Changing a nanobody against a Geotrichum candidum DUF2470 protein

An arginine on one of the target's strands is the most distinctive residue at this site, offering both a charged tip and a long stem to lean against. The target is a DUF2470 domain-containing protein from Geotrichum candidum, and the binder is a nanobody. All structures and outcomes here are computed, not measured.

Target sequence: MTQHSDSPIKTIDQLITYINKFHTLALYDLLIVHASVDIDPAAPTSHIRLLTIKPDRLILEYESAFFNLPVKARIPVNPPFPSVTDADTADVRARILDGLAREAAHDRGFVTTAPVTSYLLPTSFLELGVIVGTFLNVPPLRDYVFSHFLPDSVANSEVIRAIEYYPWLLFVSVMAIHATELVTLMRPLAYRARVAPEVKWRWYFATLTEGYPAIRRLKTLLK

Starting nanobody: QVQLQESGGGLVQAGGSLRLSCAASGITGIVIQMAWYRQTPGKQRERIAIIYIDGSTKYVDSVKGRFTISRDDAKNTMYLQMNSLIPEDTAVYYCNLSILRNGYLDFFWGRGTQVTVSS

In silico complex, binder last:
Amino acid sequence: MTQHSDSPIKTIDQLITYINKFHTLALYDLLIVHASVDIDPAAPTSHIRLLTIKPDRLILEYESAFFNLPVKARIPVNPPFPSVTDADTADVRARILDGLAREAAHDRGFVTTAPVTSYLLPTSFLELGVIVGTFLNVPPLRDYVFSHFLPDSVANSEVIRAIEYYPWLLFVSVMAIHATELVTLMRPLAYRARVAPEVKWRWYFATLTEGYPAIRRLKTLLK
Amino acid sequence: QVQLQESGGGLVQAGGSLRLSCAASGITGIVIQMAWYRQTPGKQRERIAIIYIDGSTKYVDSVKGRFTISRDDAKNTMYLQMNSLIPEDTAVYYCNLSILRNGYLDFFWGRGTQVTVSS
């Protein structure tokens, strides 16, 4: 969780505040794994927060739909947090809690403990070239490019004449490949990574225009 | 102190049946749900059946129609009737309770019982 910290966490209260601000999904994961509770973090009545970190347990509060009231859940920590000096207590507990959160997320089939809220722009010549190539593969644009920007020796080649004979075949084929990658690779990855709805469409559109490079780029955020 | 004891596990031939029991003692609150889990070596523990305080049940797809969870509140005992067993059902089976007391939800696990289904 060090990539989400803007400052050192030095006290247990600072740790609790940090977790409640940035890692409510981890609290849901811990509750669901330990309690077998069918709770939807996206439901409008859903609410969870960490109240206390004790040496052998966490105390969470969540809104129970079954009781229609707030309920406190005691999540055991096994083995208990080690006894350490006050100066190191928050750091040691944060590291152990990070491990527990990752394990709970993994048990639920996820690879993240917090939502992915960012989109990475392509920066390599390969990625940019694929994007430009995809847009320029639309037949009217492609025909304009071929007639105005290729030398005659290349424009008259067998490959270019084959492309011109079936003008929509290459375009449809590339779009079908990218759509297949979106459905079979990007959508499952976005689910497992918990990509936030605010940025999900950007990753999907990037996959349609870039194909696999967009998927590889999302994976760099998950390391 | 709440303690859970599973029983009824063992070796059974494919197609056979077993009934697992989970006897609870020391209950000092409202049992809001009871569940059976299983774990094969090298895999994560999987919830296979759950029964809620209102009597409603849920099952994982791999056991629907074959396994039945039930409870006997007079004996503080939960049961899992396992029929039409297959070798893939071989696992350690654990019972789990969730208890609400004084506004706190606490979770308790049994020690587990081995079920082995021979082909």

Numbering runs sequentially along each chain, without an antibody scheme. The arginine is target R74, and the binder's CDR3 starts out lying along its strand. CDR1 and CDR2 meet target F67 and F66, while the framework and CDR2 face a target loop carrying S36 and D38.

1. Y104P changes a CDR3 tyrosine that rests against target I59, K72 and R74. Were the binder to take on Y104P, the predicted result would be a large loss of binding. The variant cannot be placed reliably on the target. Proline removes the aromatic ring and constrains the backbone, which probably disturbs the neighbors' hydrogen bonds to the target strand. The starting design remains the running best.

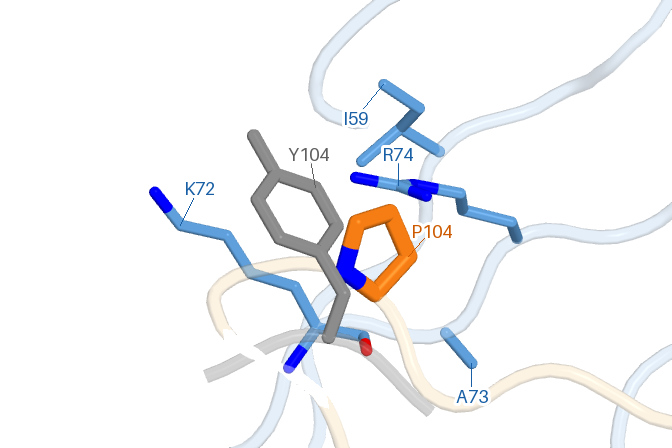
Y104P laid onto the earlier pose, with the old side chain gray, the new one orange, and target I59, K72, A73 and R74 blue. Only one of the repeated predictions is pictured each time, with dashes for its possible hydrogen bonds; a bond that most other predictions lack is treated as absent in the text.

2. L100I, Y104M and F107R come together in CDR3. L100 touches target F67, Y104 touches I59, K72 and R74, and F107 sits against A35, A73, R74 and I75. Following these changes, the binder is predicted to bind more strongly. I100 adds target V71, M104 lets go of I59, and R107 keeps only A35 of the old contacts while hydrogen bonding to the backbone of H34. Elsewhere, binder I30 reaches target F67, and binder R47 loses its salt bridge to D38. Better coverage around F67 and the new hydrogen bond may outweigh the losses, but no single change can take the credit. All three are carried forward.

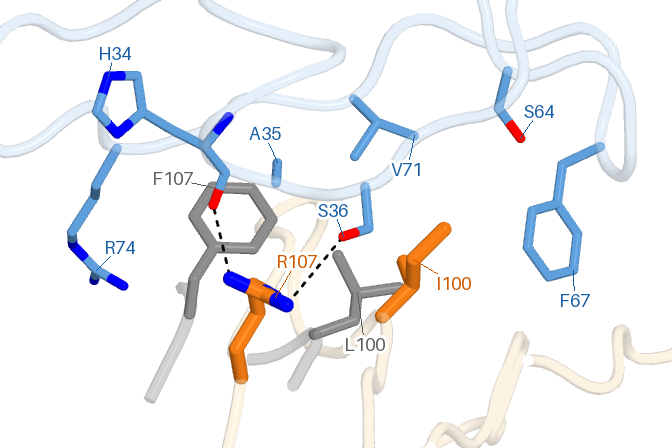
F107R and L100I, with target residues including H34, A35, F67 and V71.

3. I53K replaces a CDR2 isoleucine that leans on target F66. Its computed effect on binding is roughly neutral. The lysine finds no lasting partner, which suggests that this particular hydrophobic contact contributes little. The running best keeps I53.

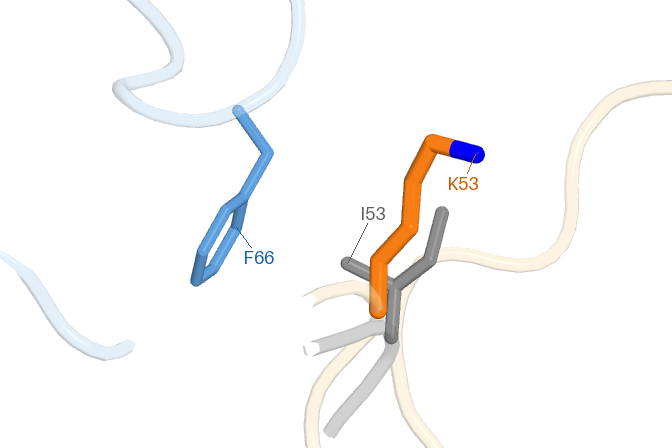
I53K beside target F66.

4. L105R changes a CDR3 leucine that touches target A73 and shares a backbone hydrogen bond with K72. In this variant, the binder's modelled hold on the target is weaker. R105 keeps the backbone bond, contacts target V37 and Y62, and hydrogen bonds to Y62 and the backbones of A35 and S36. Meanwhile, binder Q33 loses its bond to A35. Extra hydrogen bonds need not be a net gain, and here they may fail to repay the cost of fitting in a long, charged group and stripping away its water. L105 stays.

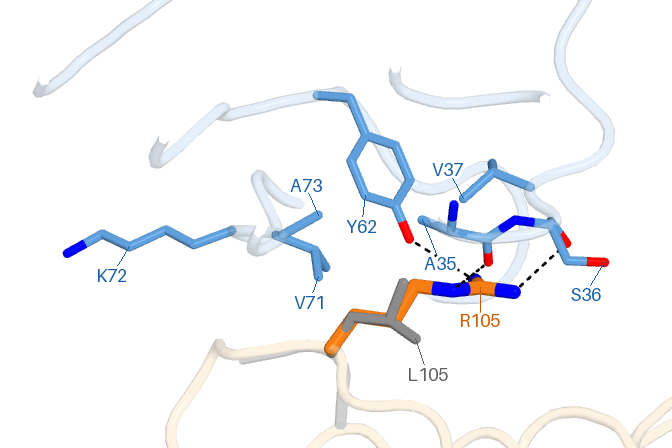
L105R among target A35, S36, V37, Y62 and K72.

5. L105Y puts an aromatic ring at the same spot beside target K72 and A73. Built from the running best, this variant is predicted to be by far the weaker binder. No dependable binding geometry emerges. A rigid ring with a polar tip may fit poorly where leucine sits, and the change is dropped.

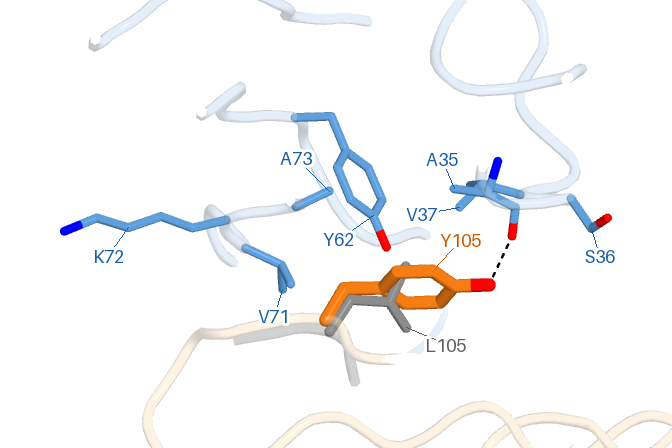
L105Y with target V37, Y62, K72 and A73 nearby.

6. S98G removes a CDR3 side chain that only grazes target A35. With this change, predicted binding is enhanced. Glycine makes no stable target contact itself. Binder Y52 gains a hydrogen bond to the backbone of target S36 as binder Q33 loses one, and binder L105 slips off A73. The contacts do not clearly explain the gain, though glycine may give the loop room to settle. S98G joins the running best.

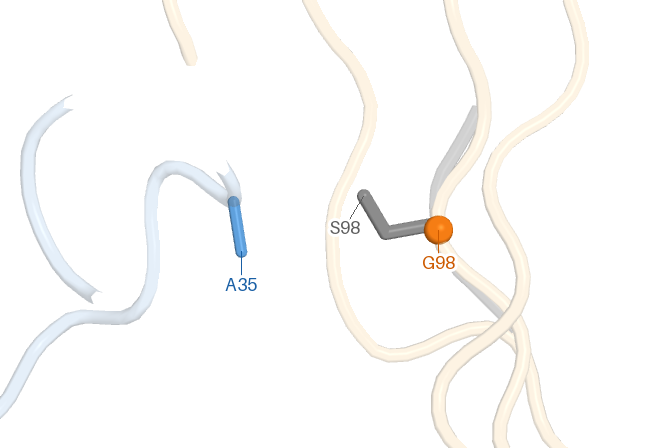
S98G next to target A35.

7. D106Y replaces the CDR3 aspartate that forms a salt bridge with target R74. Were the binder to adopt it, a large loss of binding would be expected. The modelled complex becomes too uncertain to read contacts from. Tyrosine is bulky and cannot offer R74 a negative charge, so the salt bridge likely matters a good deal. D106 is retained.

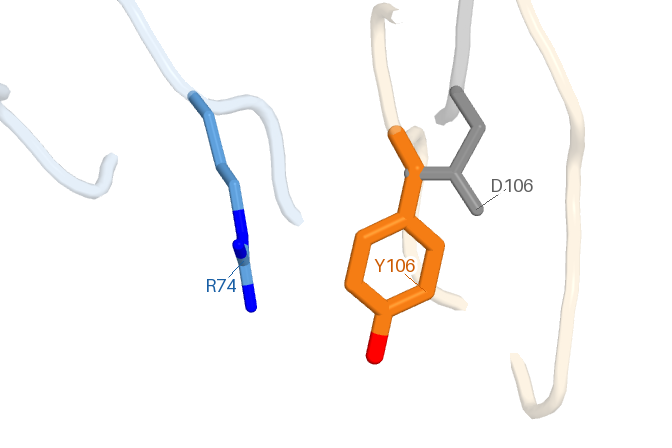
D106Y and target R74.

8. Y52L and D54T in CDR2 are combined with L105T in CDR3. Y52 bonds to the backbone of target S36 and touches D38 and F66, D54 also touches F66, and L105 pairs its backbone with K72. Following these changes, the binder is predicted to bind far more weakly, and it has no convincing placement. Leucine lacks tyrosine's hydrogen-bonding hydroxyl, and threonine at 105 offers less hydrophobic surface, but the effects cannot be separated. None is kept.

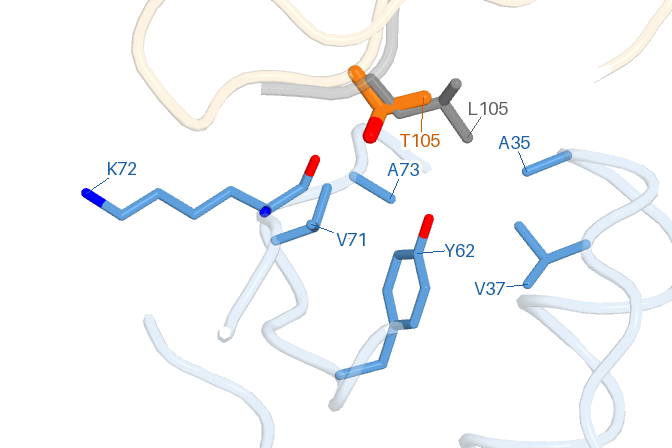
L105T laid onto the earlier pose, near target V37, Y62, K72 and A73.

9. I50V trims a methyl group from a CDR2 residue that brushes target S36. The computed call on binding is unfavorable. Valine has no persistent target contact, and the surrounding polar network shifts. Binder R47 and Y52 trade their bonds to target S36 for interactions with D38, while binder R107 replaces Q33 in bonding to the A35 backbone. Isoleucine may therefore work by holding its neighbors in position, and it stays.

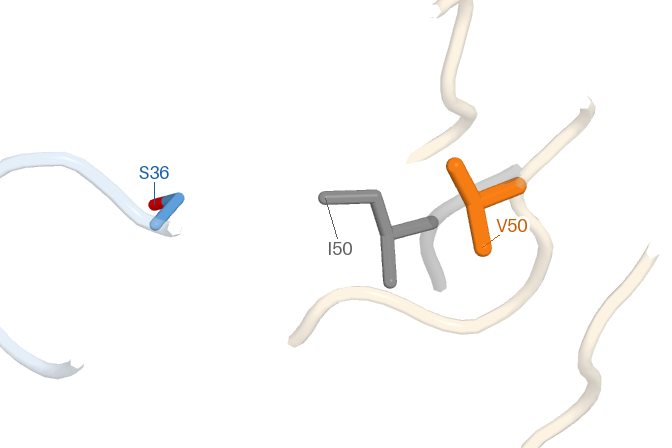
I50V beside target S36.

10. This design combines I50L, M104Y and L105W. I50 lightly meets target S36, M104 lies against K72 and R74, and L105 bonds to the K72 backbone. In this variant, the predicted hold on the target is weaker. Y104 adds target I59, and W105 reaches V37 and bonds to the A35 backbone. Although other contacts also appear, binder Q33, Y37 and R47 lose hydrogen bonds to target A35 or S36. That disruption could come from position 50, position 105 or both, and the result says little about tyrosine at 104. The running best is unchanged.

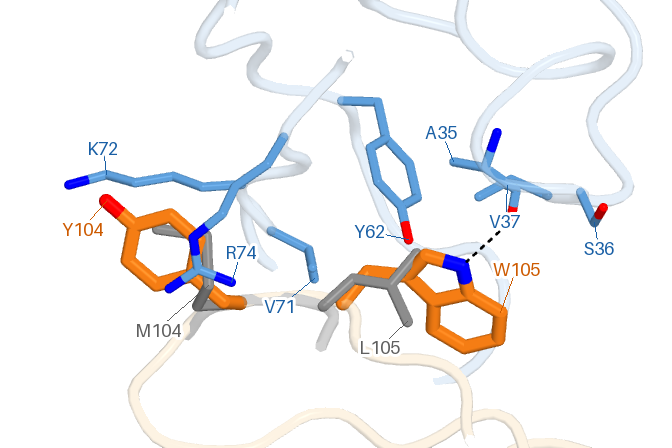
L105W and M104Y, with target A35, V37, Y62, K72 and R74.

11. I50E brings a negative charge to the CDR2 position that skims target S36. Compared with the running best, it is modelled as a much weaker binder. Glutamate does not settle on any target residue. Binder Q33 and Y52 lose their bonds to the target backbone, and binder R107 moves its hydrogen bonding from H34 to A35 and S36. A carboxylate probably sits badly where a hydrophobic support is needed, so I50 remains.

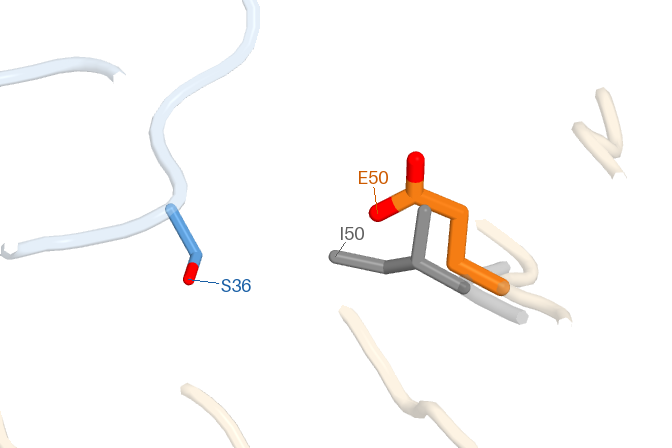
I50E near target S36.

12. Y52W and S56Y in CDR2 accompany G103Y in CDR3. Y52 engages target S36, D38 and F66, S56 just reaches D38, and G103 pairs with the K72 backbone. In this mutant, predicted binding is more or less preserved. W52 keeps S36 and D38 but leaves F66, Y56 still only grazes D38, and Y103 adds target L69 with its backbone bond intact. Binder K58 loses its salt bridge to D38. These positions may tolerate bulk, or gains and losses may cancel. The changes are not carried forward.

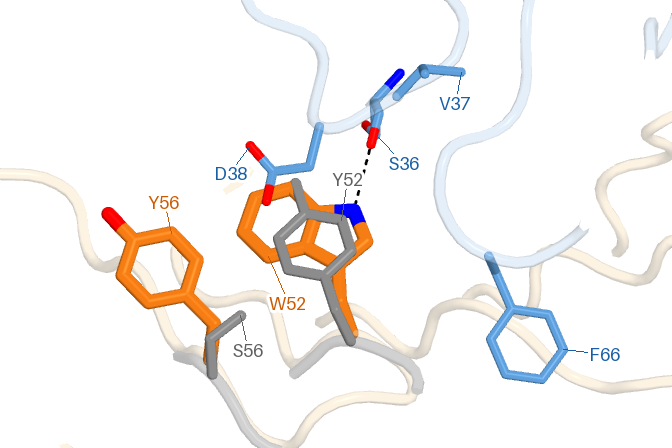
Y52W and S56Y, with target S36, V37, D38 and F66.

13. I50V and K58Y in CDR2 are joined by I100R in CDR3. I50 is in faint contact with target S36, K58 forms a salt bridge with D38, and I100 nestles against F67 and V71. Were the binder to take on all three, the predicted result would be a large loss of binding. No trustworthy pose is found. I50V is already unfavorable alone, and removing a salt bridge while putting charge against a hydrophobic patch plausibly adds to the cost. The running best stands.

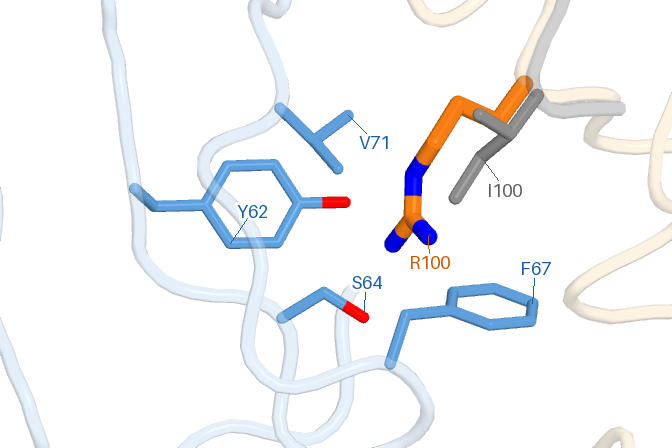
I100R laid onto the earlier pose, with target Y62, S64, F67 and V71.

14. M104W replaces the CDR3 methionine lying across target K72 and R74. Following M104W, the binder is expected to bind more strongly. Tryptophan keeps both contacts and extends to target I59. Its broad ring likely suits the long stems and positive charges of lysine and arginine while also covering the isoleucine. The gain comes despite binder D54 now sitting near the like-charged target D38, and the change is kept.

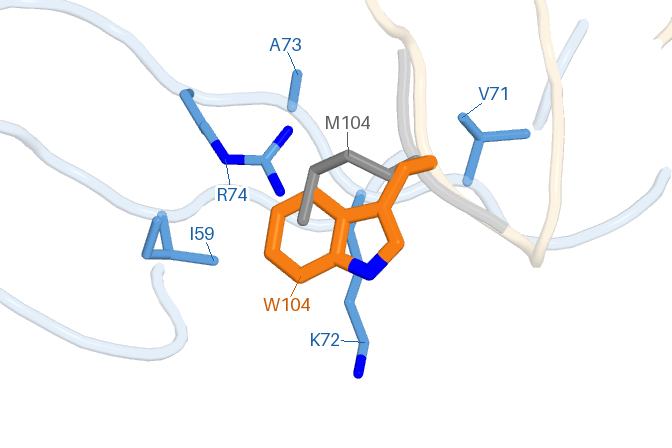
M104W with target I59, V71, K72, A73 and R74.

The best design overall differs from the start by S98G, L100I, Y104W and F107R. It is predicted to bind far better than the starting nanobody, with a confidently modelled interface.

Final sequence: QVQLQESGGGLVQAGGSLRLSCAASGITGIVIQMAWYRQTPGKQRERIAIIYIDGSTKYVDSVKGRFTISRDDAKNTMYLQMNSLIPEDTAVYYCNLGIIRNGWLDRFWGRGTQVTVSS

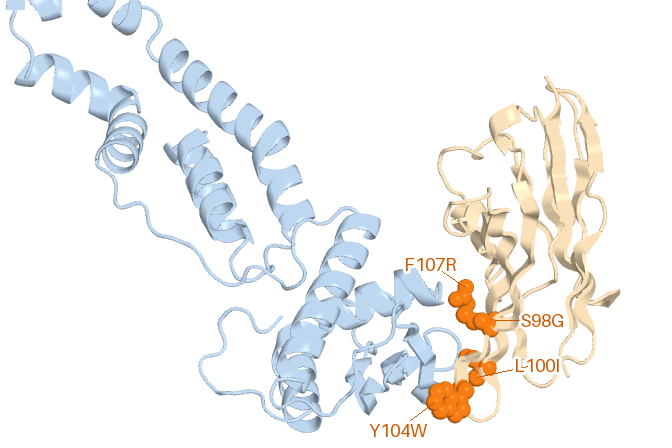
The whole final complex, with the target pale blue, the binder pale orange and the side chains that differ from the start as orange spheres.

For this target, the predictions favor a CDR3 that pairs its backbone with target K72 through binder positions 103 and 105. Around that pairing, they favor tryptophan at 104 over target I59, K72 and R74, leucine at 105, and aspartate at 106 opposite R74. Glycine helps at 98. Isoleucine at 100, against target F67 and V71, and arginine at 107, at the H34 backbone, are supported only as part of a combined change.

Around target A35 and S36, the predictions favor keeping the hydrogen bonds from binder Q33, Y37, R47 and Y52, with I50 as their likely support. Binder 53 looks more forgiving, as perhaps do 56 and 103. The changes to avoid are proline at 104, arginine or a large aromatic at 105, trading the acid at 106 for tyrosine, and a smaller or acidic side chain at 50.